Redesigning a minibinder against 8-oxo-dGTP diphosphatase

The target is an 8-oxo-dGTP diphosphatase from Pseudomonadota, or possibly one domain of it: MSKSKQSPVHVAVGVILDLDRRVLVSKRHIDSHQGGYWEFPGGKVEVGETVERALSREIKEELGLEILTAFPLQKITHEYHDKSVLLDVYLVASFTGEAMGLEGQAIKWQPLDSLAKSDFPAANAEIIKTLQLPEELTIMSDVSTLDK

The starting binder has 64 residues: PEIRITLPELLLLLKIAKNPEVRQIVESIIKAYLEAKKSGAKEAKFPFPIGDKEIELFLELKPR

The site has two parts. The target strand from Glu136 to Ser141 pairs with the binder's first and third strands through backbone hydrogen bonds. The binder's two helices cover a largely nonpolar target surface that includes Leu17, Leu19, Phe71, Leu112 and Leu133. All structures and outcomes here are a model's predictions, untested by experiment.

Each candidate is compared with the reference, the best design so far. Binder residues are spelled out (arginine 4), while three-letter names (Glu136) belong to the target.

The first candidate changes arginine 4 to phenylalanine, leucine 11 to isoleucine and arginine 64 to lysine. Arginine 4 grazes the target strand, leucine 11 grazes the nonpolar surface, and the terminal arginine rests on Glu136. The candidate is predicted to bind worse and is dropped. The model cannot place it reliably, so contacts offer no explanation.

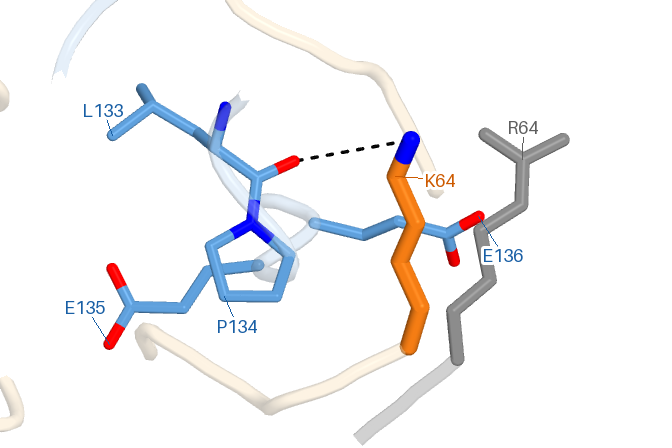
Arginine 64 to lysine near target Pro134 and Glu136, with the old side chain gray, the new one orange and target residues blue. Dashes in these pictures mark polar contacts in a single prediction; the text follows the consensus of the predictions, so the two can differ.

Next come proline 8 to valine in the first helix and tyrosine 33 to phenylalanine in the second. The proline touches Leu112; the tyrosine touches Leu133 and Leu137 and hydrogen bonds to Glu135. The pair is predicted to be beneficial and is kept. Valine reaches Leu131 as well as Leu112, and phenylalanine lies against Glu135 and Leu137. The hydroxyl seems dispensable, and valine may fit the leucines better.

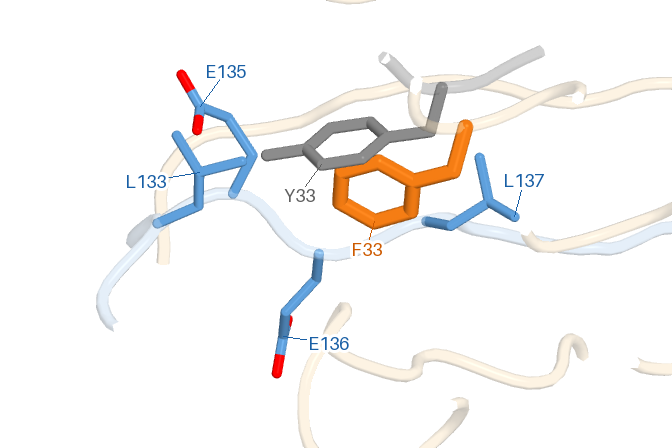
Tyrosine 33 to phenylalanine, with target Leu133, Glu135 and Leu137.

The third candidate combines isoleucine 5 to valine, leucine 7 to phenylalanine, lysine 62 to histidine and arginine 64 to glutamine. Positions 5 and 62 pair with the target strand, leucine 7 meets Thr130 from the first helix, and arginine 64 touches Pro134 and Glu136. Predicted to bind better, this becomes the reference. The pairing survives, phenylalanine adds Leu133, and histidine lies on Glu136 while hydrogen bonding to Thr138. Either ring could account for the gain.

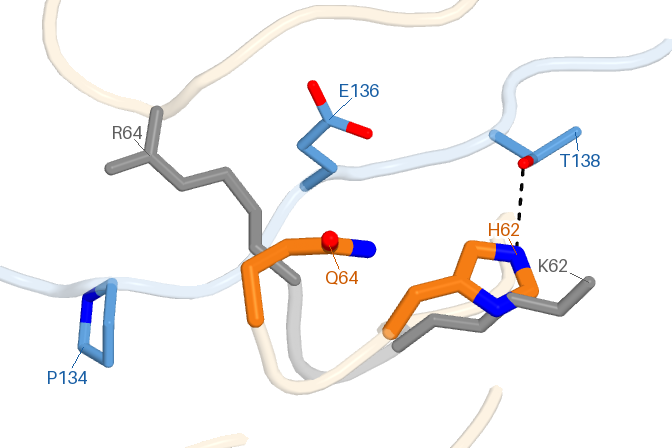
Lysine 62 to histidine and arginine 64 to glutamine, with target Pro134, Glu136 and Thr138.

In the first strand, proline 1 to serine and glutamate 2 to glutamine are tried with lysine 31 to arginine in the second helix. The old residues touch Ser144, Thr138 and Phe71, respectively. The set is predicted to stabilize the complex and carries forward. Serine forms a backbone hydrogen bond with Ser141, glutamine adds Met140, and arginine stays on Phe71. Longer strand pairing is a plausible cause.

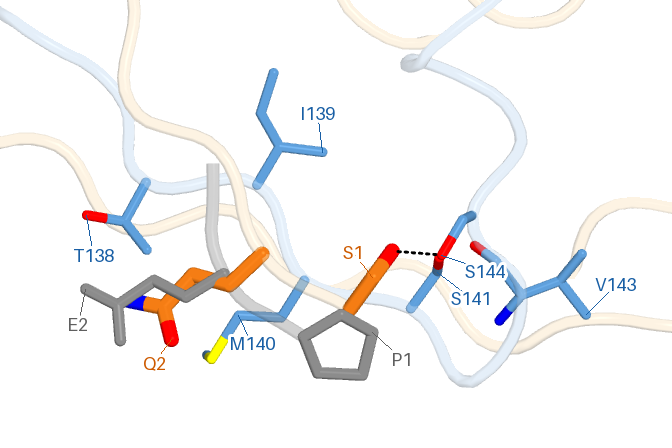
Proline 1 to serine and glutamate 2 to glutamine, with target Thr138, Met140, Ser141 and Ser144.

The third strand then receives leucine 57 to phenylalanine and glutamate 60 to isoleucine. The leucine only skims Met140 and Ser141, and the glutamate pairs with the backbone of Thr138. This candidate is predicted to bind better and takes over as the reference. Phenylalanine settles on Ile139 and Ser141, while isoleucine keeps the pairing and adds Met140. Both probably bury more nonpolar surface, and beta-branched residues such as isoleucine generally suit strands.

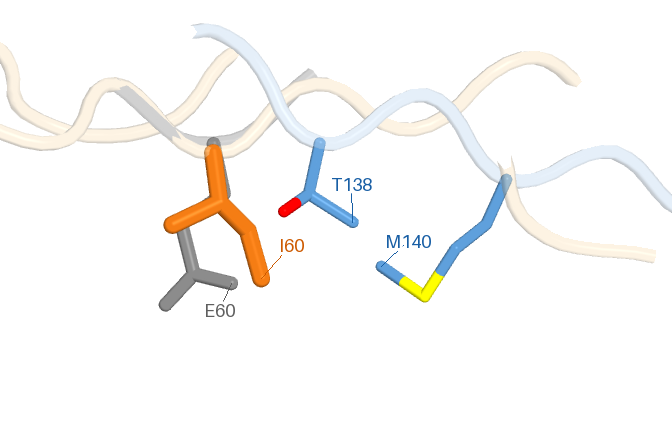
Glutamate 60 to isoleucine, with target Thr138 and Met140.

Another candidate changes serine 1 to isoleucine and phenylalanine 7 to threonine. Serine pairs with Ser141, and the ring covers Thr130 and Leu133. The combination is predicted to be strongly deleterious and is discarded. No dependable binding arrangement emerges. Threonine may be too small and polar to stand in for the ring, though position 1 could also matter.

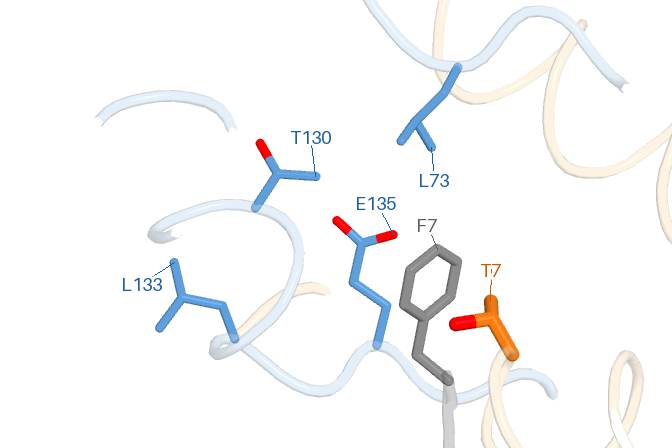
Phenylalanine 7 to threonine, with target Leu73, Thr130 and Leu133.

Within the helices, phenylalanine 7 to asparagine joins isoleucine 16 to alanine and leucine 34 to lysine. The ring sits on Thr130 and Leu133, leucine 34 lightly touches those two and Leu73, and isoleucine 16 brushes Leu19. Binding is predicted to be much worse, so the reference stands. Again the binder's placement is uncertain. Two polar side chains facing the same leucine-rich patch would probably be costly to bury.

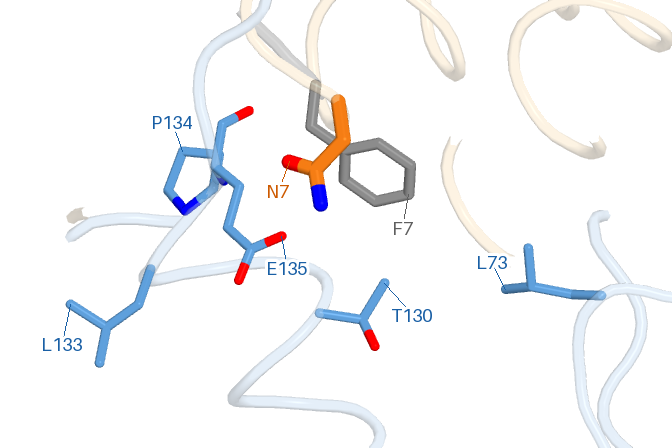
Phenylalanine 7 to asparagine, with target Leu73, Thr130 and Leu133.

The eighth candidate takes glutamine 2 to threonine, valine 8 to aspartate and phenylalanine 33 to histidine. Glutamine contacts Thr138 and Met140, valine contacts Leu112, and phenylalanine spans Leu133, Glu135 and Leu137. The set is predicted to destabilize the complex and is not kept. Aspartate gains a salt bridge to Arg21 and histidine a hydrogen bond to Glu135, but they leave Leu112 and Leu133, and phenylalanine 7 shifts off Thr130 and Leu133. The polar bonds apparently do not repay the lost packing.

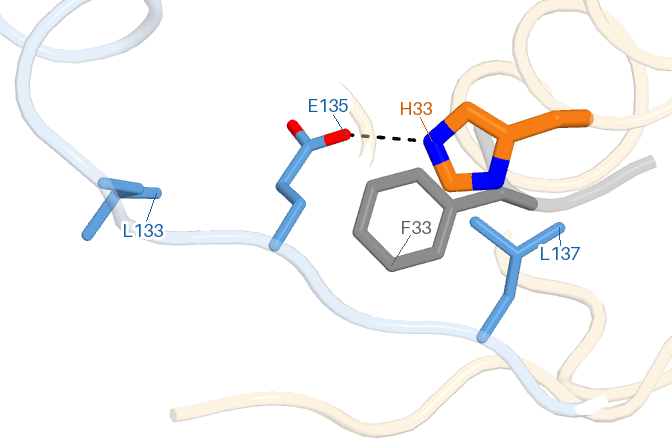
Phenylalanine 33 to histidine, with target Leu133, Glu135 and Leu137.

Along the strands come glutamine 2 to tryptophan, valine 5 to arginine and isoleucine 60 to phenylalanine. Positions 2 and 60 both engage Thr138 and Met140, and valine pairs with Leu137. The candidate is predicted to bind worse and is set aside. Those contacts persist, and arginine even adds Ile139, so they do not explain the result. Losing two beta-branched residues may weaken the strands.

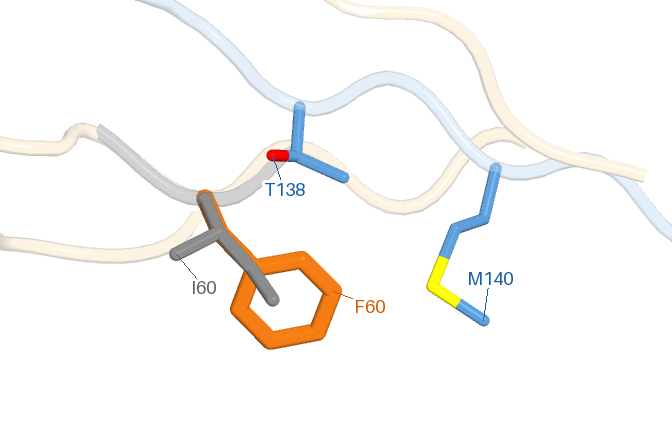
Isoleucine 60 to phenylalanine, with target Thr138 and Met140.

Isoleucine 25 to leucine and alanine 36 to methionine alter second-helix positions that have no lasting contact with the target. They are predicted to be beneficial and enter the reference. Methionine reaches Leu137, plausibly filling space that alanine leaves open. Leucine still makes no stable contact, although its greater preference for helices could contribute.

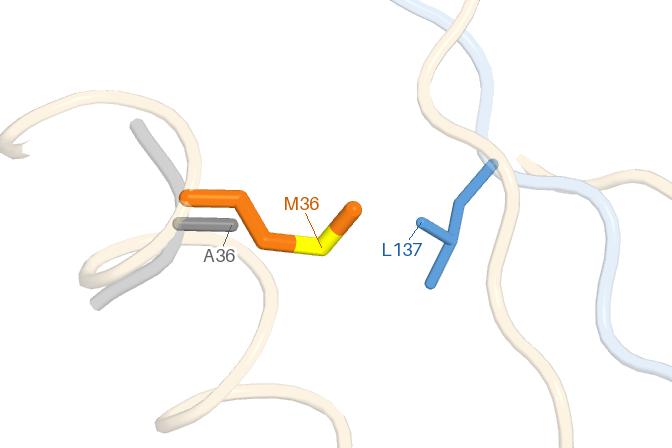
Alanine 36 to methionine, with target Leu137.

The next candidate carries serine 1 to histidine, valine 8 to phenylalanine and histidine 62 to glutamine. Serine hydrogen bonds to Ser141 and Val143, valine touches Leu112, and histidine bonds to Glu136 and Thr138. The replacements are predicted to destabilize the complex greatly and are dropped. Glutamine preserves the bonds at position 62, but those at position 1 disappear. The new ring at position 8 touches more of the target, yet may crowd phenylalanine 7, which leaves Thr130.

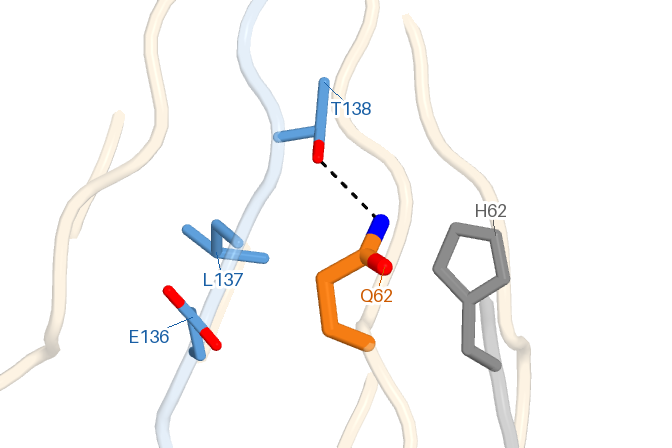
Histidine 62 to glutamine, with target Glu136, Leu137 and Thr138.

Lysine 15 to leucine and isoleucine 16 to arginine, in the first helix, accompany isoleucine 55 to histidine in the third strand. Lysine lies along Leu17 to Leu19 and hydrogen bonds to the backbones of Leu17 and Ala93; isoleucine 16 grazes Leu19, and isoleucine 55 touches Val143. This candidate is predicted to bind better and becomes the reference. Leucine nestles among Leu17, Leu19 and Leu91, arginine rests on Leu19, and histidine hydrogen bonds to Asp142. Leucine 25 now meets Thr145 and Leu146. The gain may come from matching leucine with leucines, from holding the target's tail, or both.

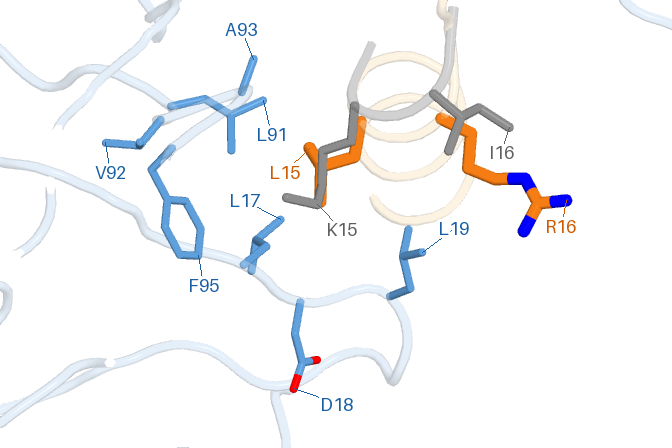
Lysine 15 to leucine and isoleucine 16 to arginine, with target Leu17, Leu19, Leu91 and Ala93.

Valine 8 to isoleucine, arginine 16 to tyrosine and phenylalanine 33 to histidine follow. Valine touches Leu112, arginine Leu19, and phenylalanine both Glu135 and Leu137. Together they are predicted to be highly deleterious, leaving the reference unchanged. Isoleucine adds Leu131, tyrosine stays on Leu19, and histidine retains only Leu137. Such modest shifts hardly explain the size of the effect, but a polar ring at position 33 is again a suspect.

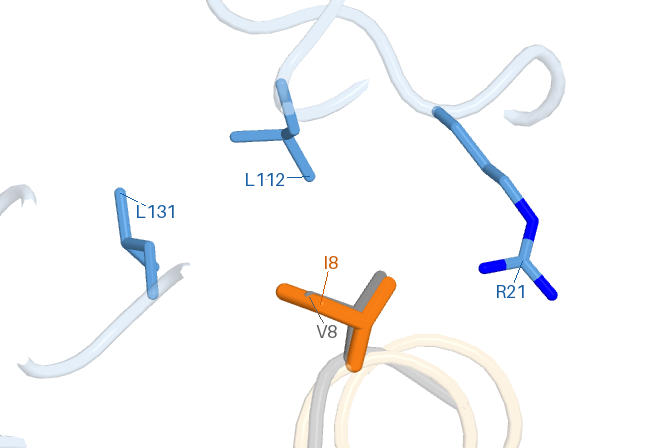
Valine 8 to isoleucine, with target Arg21, Leu112 and Leu131.

The fourteenth candidate changes leucine 25 to valine and isoleucine 60 to methionine. Leucine lies on Thr145 and Leu146, and the isoleucine side chain on Met140. It is predicted to bind worse and is rejected. Those side-chain contacts vanish, although backbone pairing with Thr138 remains. Valine is probably too short to reach the tail, and flexible methionine may sit less firmly on the strand.

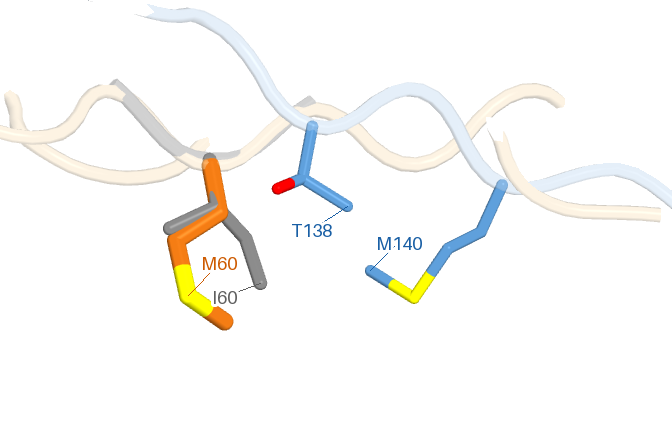
Isoleucine 60 to methionine, with target Thr138 and Met140.

Another set comprises arginine 4 to glutamine, phenylalanine 7 to aspartate, isoleucine 50 to methionine and phenylalanine 57 to leucine. Arginine forms a salt bridge with Glu136, and phenylalanine 7 covers Leu73, Thr130 and Leu133. Isoleucine 50, in the second strand, skims the tail, while phenylalanine 57 touches Ser141 and Val143. The candidate is predicted to bind far worse and is discarded. The model finds no convincing complex; a charge facing the leucines around position 7 is a likely contributor.

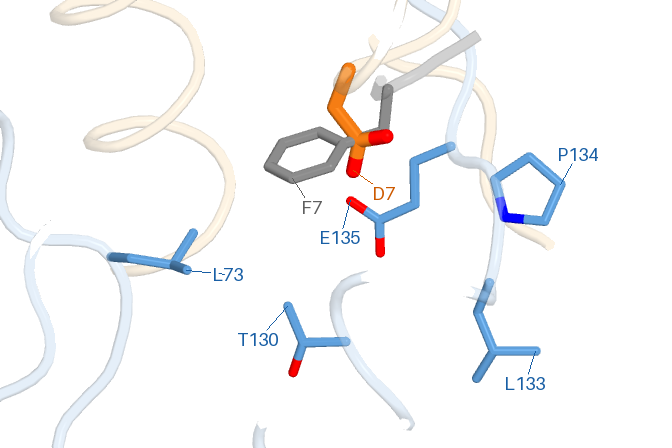
Phenylalanine 7 to aspartate, with target Leu73, Thr130 and Leu133.

The next replacements are leucine 12 to phenylalanine, leucine 14 to tyrosine, leucine 15 to lysine and isoleucine 50 to tryptophan. Between them, these first-helix leucines cover Leu17, Leu19, Arg21, Phe71, Leu91 and Ala93, while isoleucine brushes Val143 and Thr145. The set is predicted to be deleterious and is not adopted. Lysine recovers its bonds to the target backbone and tryptophan reaches Val143, but position 15 loses Leu91, phenylalanine 7 loses Leu73, and glutamate 9 loses its salt bridge to Arg21. The larger side chains may unseat the helix.

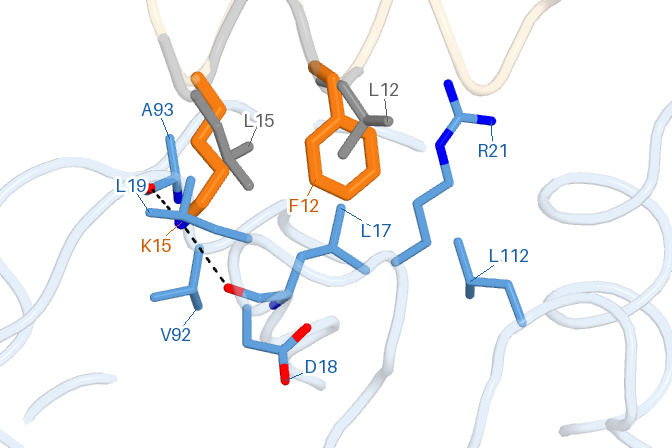
Leucine 15 to lysine and leucine 12 to phenylalanine, with target Leu17, Leu19, Arg21 and Ala93.

The best design overall is the twelfth candidate, predicted to bind far better than the start: SQIRVTFVELLLLLLRAKNPEVRQLVESIIRAFLEMKKSGAKEAKFPFPIGDKEHEFFLILHPQ

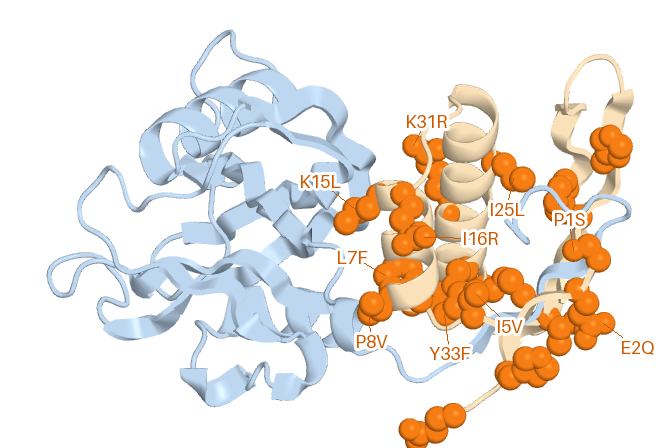
The final complex, with the target pale blue, the binder pale orange and side chains that differ from the start as orange spheres.

Against this target, the predictions favor a binder that pairs with both edges of the Glu136 to Ser141 strand, through positions 1, 3 and 5 on one side and 58, 60 and 62 on the other. Serine suits position 1, and beta-branched residues suit 5 and 60. Histidines at 55 and 62 supply hydrogen bonds to Asp142 and Thr138, while leucine 25 and phenylalanine 57 hold the tail.

On the helices, the predictions favor nonpolar side chains of fitting size: phenylalanine at 7 and 33, valine at 8, leucine at 11, 12, 14 and 15, and methionine at 36. Arginine 4, glutamate 9 and lysine 37 add salt bridges around this core. Because replacements always come in groups, each preference is an inference. The clearest predicted liability is a small polar or charged residue at position 7, followed by histidine at 33. Extra bulk at 8, 12, 14 or 60 also appears only in candidates predicted to bind worse, even where it adds contacts.